# Designing a minibinder against a Sedimenticola tautomerase family protein

The target was a tautomerase family protein from Sedimenticola.

Target sequence: MPIVTITLRAGRPASEIRAIMDAVHNATVNAFDVPETSRNQRLVEIAPEYLFYPQGRSEDFLTVEIASFPGRPPEQKAALFQQITTNLQQAADIAPGDVMILIHEPPKQNWGINGRPASQHKPRA

Starting minibinder sequence: MSRKEAYERFKFLIERFKRFELSYYKGAGVSEEALAFLDRLHDRLQARYLEEFEALIEGEESEEVLEYLVELNYTDYQAESHERFQAYLRR

All structures and binding outcomes here are predictions from computed models, with nothing measured in the lab.

## A79L

The first design carried A79L in the binder's third helix, and the predicted effect was negative. Ala79 lay against the target's Gly71, joined to it by a backbone-to-backbone hydrogen bond. Leu79 kept both interactions but found no new partner, suggesting that extra bulk was a burden so close to the target's backbone. The starting design remained the template for further mutations.

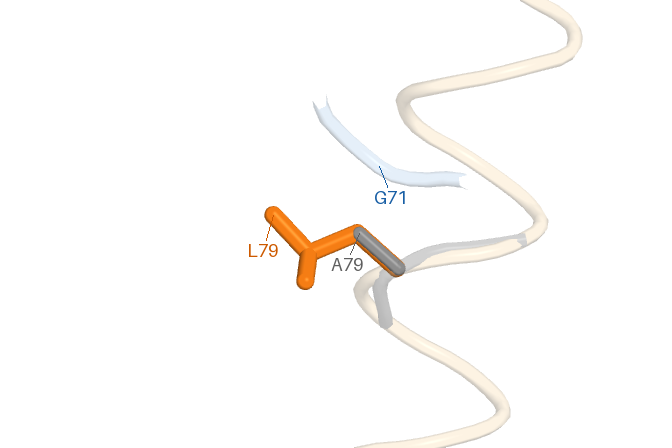
A79L beside the target's Gly71, with the old side chain in gray, the new one in orange and target residues in blue. In every panel, a dashed line is a polar contact in that particular model; only those that persist from model to model count as bonds in the text.

## L56E

Predicted affinity rose with L56E, in the second helix. Leucine and glutamate both rested against the target's Pro123, so the contacts did not explain the gain. One possibility is that a charged side chain suited the surroundings, since Pro123 lies between Lys122 and Arg124 in the target's tail. This design became the template.

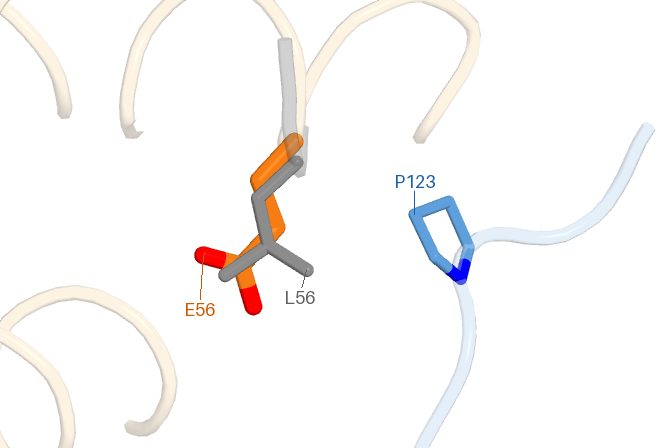
L56E next to the target's Pro123.

## Y68M

Y68M, in the third helix, left predicted binding about the same. Tyr68 touched the target's Met1 and Ile113, and the more flexible methionine reached Ala118 and His121 as well. The binder's Glu56 and Leu69 also met the target's Lys122, which formed a salt bridge with binder Asp76. The wider footprint brought no clear benefit, and the template kept Tyr68.

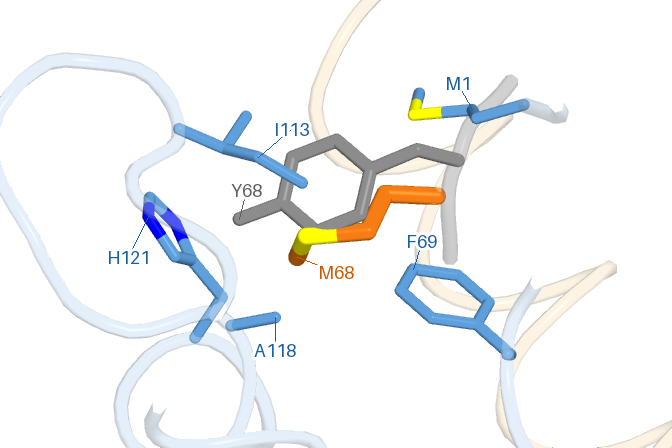
Y68M among the target's Met1, Phe69, Ile113, Ala118 and His121.

## Y25F

In the first helix, Y25F was predicted to improve binding. Tyr25 had only grazed the target's Glu75, whereas Phe25 settled against it. Glutamate has a nonpolar stem beneath its charged tip, and removing the hydroxyl may have let the ring fit more closely there. Phe25 was carried forward.

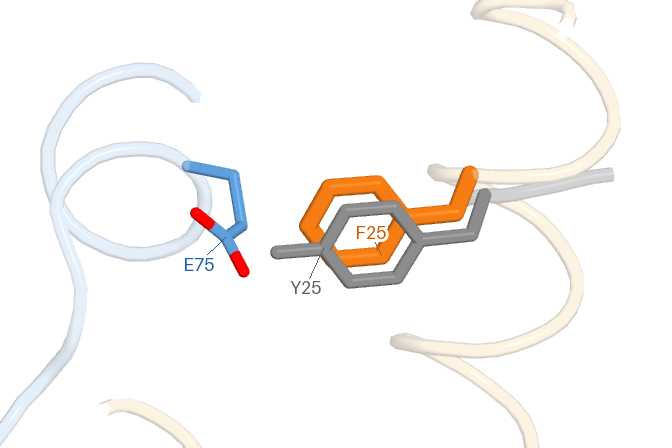
Y25F alongside the target's Glu75.

## E71Y

The predicted effect of E71Y was neutral. Glu71, in the third helix, touched the target's Met1 and Phe69, hydrogen-bonded to the Met1 backbone and formed a salt bridge with Arg72. Tyrosine gave up both polar links, but added contact with the target's Pro35 and a hydrogen bond to the Asp33 backbone. Elsewhere, binder Glu52 met target Arg124. Gains and losses apparently balanced, and Glu71 stayed.

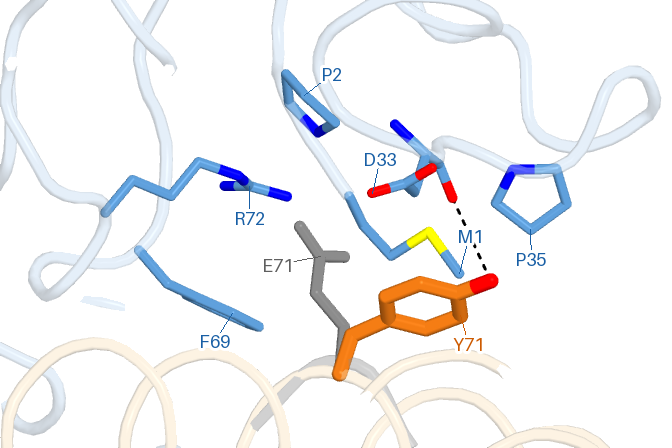
E71Y with the target's Met1, Pro2, Asp33, Pro35, Phe69 and Arg72.

## E21V

With E21V, predicted affinity fell sharply. Glu21, in the first helix, lay against the target's Glu75 despite their matching negative charges. Valine removed that apparent repulsion but hardly reached Glu75 at all. Lost contact and valine's poor fit to helices may have contributed, though the contacts alone did not account for so large a drop. The mutation was discarded.

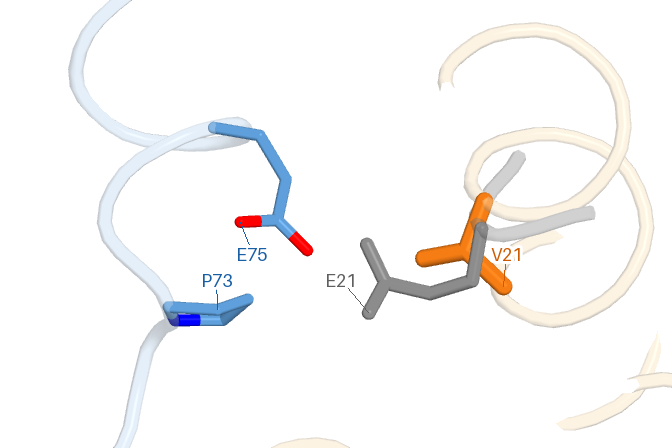
E21V near the target's Pro73 and Glu75.

## L13A

L13A had a positive predicted effect. Leu13, in the first helix, pressed against the target's Asp33, while alanine left only a faint contact. A hydrogen bond also appeared between binder Tyr74 and target Gln76. Trimming a greasy side chain beside a carboxylate may have given the neighboring polar groups room to settle. Ala13 joined the template.

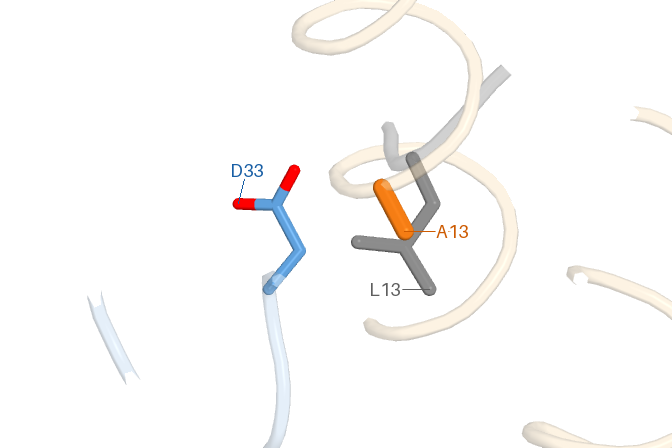
L13A beside the target's Asp33.

## E71K

E71K was predicted to impair binding. Lysine preserved the contacts with the target's Met1 and Phe69 but lost glutamate's hydrogen bond to the Met1 backbone. Tyrosine had lost that bond too, but had made others in exchange. Lysine offered no replacement and brought a positive charge near the target's Arg72, which plausibly explains the difference. The template retained Glu71.

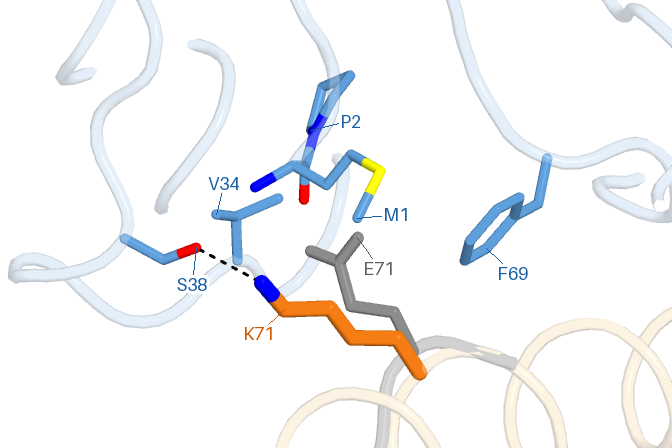
E71K with the target's Met1, Pro2, Val34, Ser38 and Phe69.

## Y24F

Predicted affinity held steady with Y24F. Both rings at this first-helix position leaned on the target's Glu75, so the hydroxyl seemed to matter little. The same mutation had been predicted to help one residue along, but there it had also tightened a loose contact. Tyr24 was left in place.

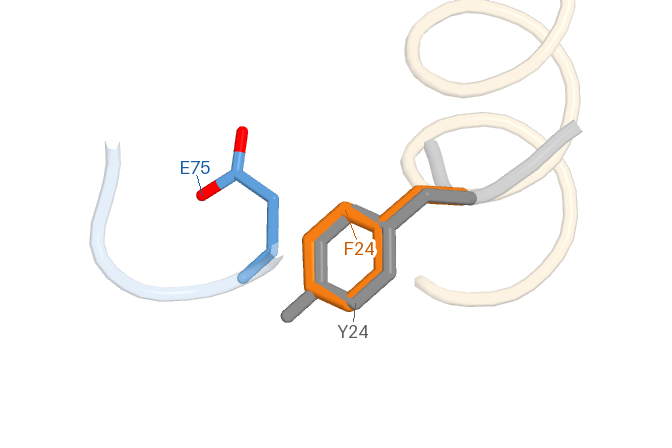
Y24F against the target's Glu75.

## Y68M on the updated template

Tried again with Phe25 and Ala13 present, Y68M made no real difference to predicted binding. Methionine kept tyrosine's contacts with the target's Met1 and Ile113 and extended to Phe69, Ala118 and His121. This largely nonpolar patch appeared to accept a ring or a flexible chain equally well, and the template was unchanged.

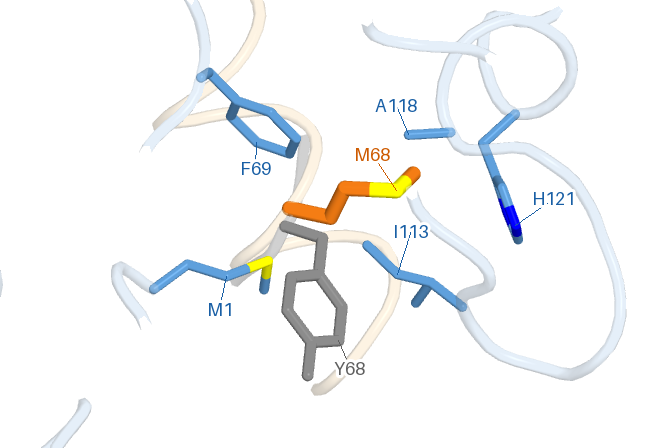
Y68M on the updated template, with the target's Met1, Phe69, Ile113, Ala118 and His121.

## R16N

R16N, in the first helix, had little predicted effect. Arg16 hydrogen-bonded to the target's Asn30, including its backbone, and formed a salt bridge with Asp33. The shorter asparagine let go of Asn30 but stayed against Asp33 and hydrogen-bonded to it. A neutral polar partner for Asp33 seemed to be enough, although the template kept its arginine.

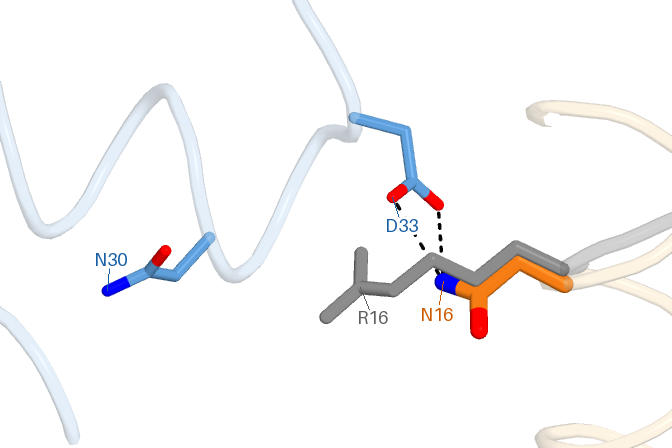
R16N facing the target's Asn30 and Asp33.

## E21K

The predicted effect of E21K was strongly negative. Lysine stayed in contact with the target's Glu75 and turned the like-charge pairing into a salt bridge. However, binder Phe25 lost its contact with Glu75, and binder His82 separated from target Pro74. Since valine had also fared badly, Glu21 may have supported the local structure or docking geometry in a way that neither substitute could. It remained in the template.

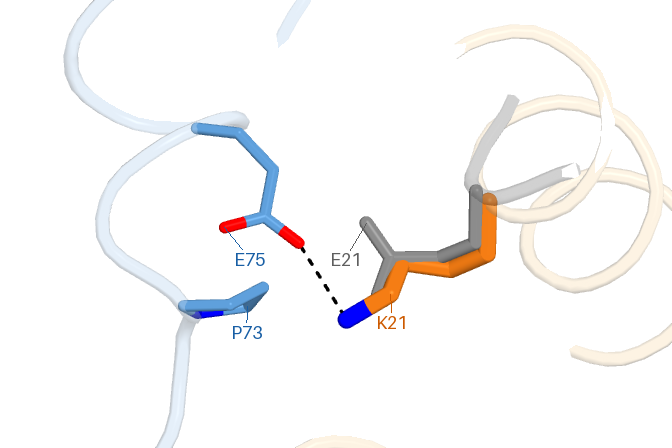
E21K near the target's Pro73 and Glu75.

## V65E

V65E, in the third helix, left predicted affinity essentially unchanged. Val65 only brushed the target's Asn114, whereas glutamate formed a salt bridge with Arg116. The backbone of binder Leu72 also gained a hydrogen bond to target Lys108. Salt bridges at the edge of an interface compete with water, which may be why this one added so little. The mutation was not kept.

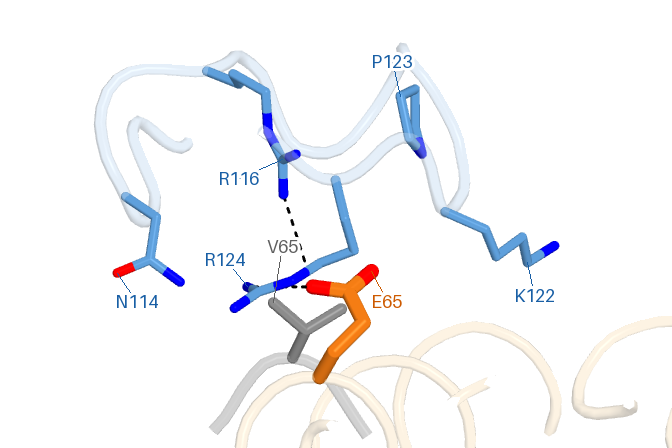
V65E with the target's Asn114, Arg116, Lys122, Pro123 and Arg124.

## V65I

For V65I, the predicted effect was negligible. Isoleucine, like valine, had only a glancing contact with the target's Asn114. Neither added charge nor added bulk had mattered, suggesting that position 65 was peripheral to binding. Val65 stayed.

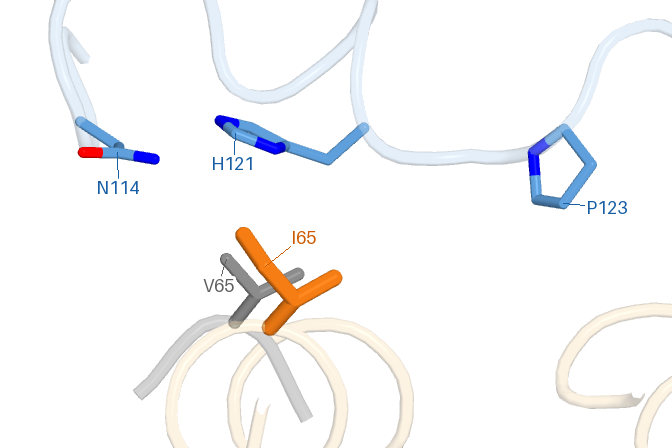
V65I near the target's Asn114, His121 and Pro123.

## Q78T

Q78T raised predicted affinity. Gln78, in the third helix, touched the target's Arg72 and Pro73 and hydrogen-bonded to Gln76. Threonine exchanged all of this for a hydrogen bond to the backbone of target Gly71, while binder Tyr74 moved into contact with Arg72. A short side chain has less freedom to lose on binding, which may have made it a better partner for this loop. The design became the new template.

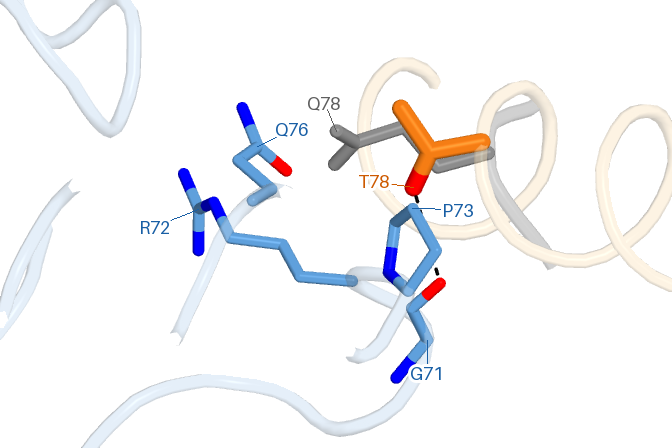
Q78T beside the target's Gly71, Arg72, Pro73 and Gln76.

## R9F

In the first helix, R9F had a positive predicted effect. Arg9 touched the target's Pro35 and hydrogen-bonded to the Asp33 backbone. Phenylalanine lost that bond but lay across Asp33, Val34 and Pro35. The binder's own Met1 also reached Pro35, and the Leu72 backbone hydrogen-bonded to target Lys108. The valine and proline probably offered a good nonpolar seat for the ring, and Phe9 was carried forward.

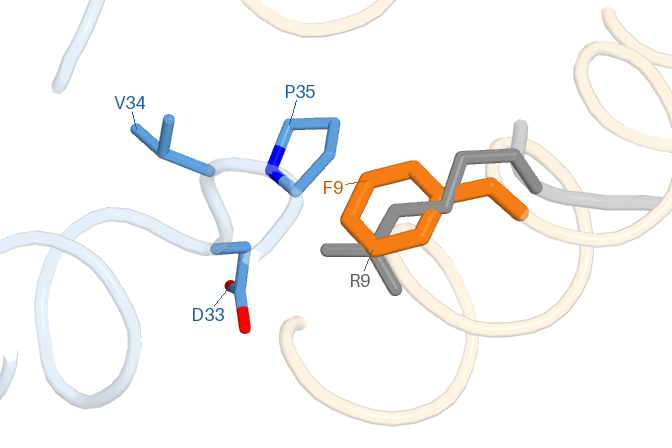
R9F at the target's Asp33, Val34 and Pro35.

## L72M

Predicted affinity fell steeply with L72M. Leu72, in the third helix, nestled among the target's Phe69, Lys108, Ala118 and Lys122. Methionine touched only the lysines, and the backbone hydrogen bond to Lys108 disappeared. Over in the first helix, binder Glu21 and Phe25 both parted from target Glu75. Leucine's branched shape may therefore have helped seat the whole binder, and the template kept it.

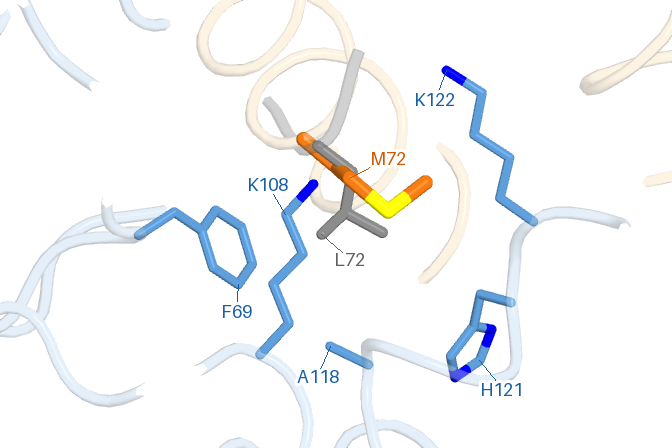
L72M among the target's Phe69, Lys108, Ala118, His121 and Lys122.

## F9Q

F9Q was predicted to impair binding severely. Phe9 had covered the target's Asp33, Val34 and Pro35, but with glutamine the binder could not be placed reliably, so no new contacts could be read. Arginine had been workable here, which suggests that the site needed a large side chain and that the smaller, polar glutamine covered too little of it. Phe9 was retained.

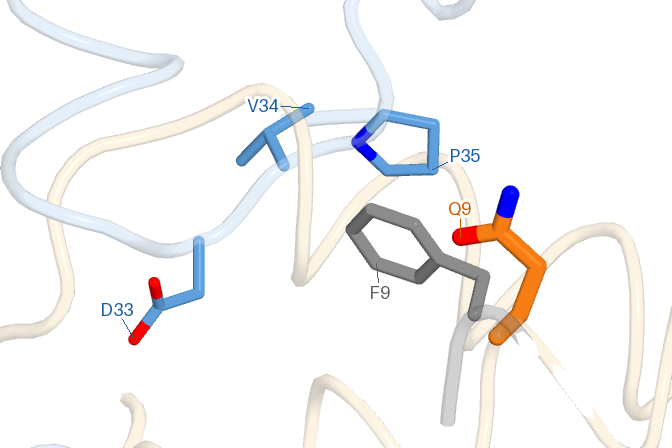
F9Q laid onto the earlier design's pose, with the target's Asp33, Val34 and Pro35.

## The final design

The best design combined R9F+L13A+Y25F+L56E+Q78T. Its predicted binding was far better than that of the starting design, and its interface was modeled with confidence.

Final sequence: MSRKEAYEFFKFAIERFKRFELSYFKGAGVSEEALAFLDRLHDRLQARYLEEFEAEIEGEESEEVLEYLVELNYTDYTAESHERFQAYLRR

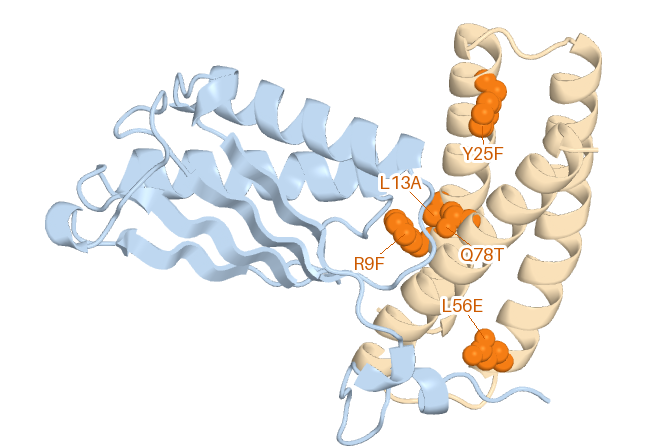
The final complex, with the target in pale blue, the binder in pale orange and the side chains that differ from the start as orange spheres.

## What this target wants from a binder

The predictions favored a binder that engaged the target mainly through its first and third helices. In the first, they preferred a large aromatic, Phe9, over the target's Asp33–Pro35 loop, and a small Ala13 beside Asp33. Position 16 could meet Asp33 with either arginine or asparagine. Around the target's Glu75, the models favored Phe25, accepted either tyrosine or phenylalanine at 24, and strongly preferred Glu21 despite its charge.

In the third helix, the favored residues were a branched, nonpolar Leu72 against the target's Phe69 and Ala118, and a short, polar Thr78 and small Ala79 at the Gly71 backbone. Position 71 did equally well with glutamate or tyrosine, each of which hydrogen-bonded to the target's backbone, while 65 and 68 tolerated the mutations tried. The second helix did better with Glu56 near the target's basic tail. Binder Asp76 paired with target Lys108 and Lys122, and binder Phe17, Phe20 and His82 lined the stretch from Pro73 to Ala79, though none of these binder positions was varied.

The predictions argued most strongly against glutamine at 9, valine or lysine at 21 and methionine at 72, and also against lysine at 71 and leucine at 79. An extra salt bridge or a wider footprint was not enough by itself to raise predicted affinity.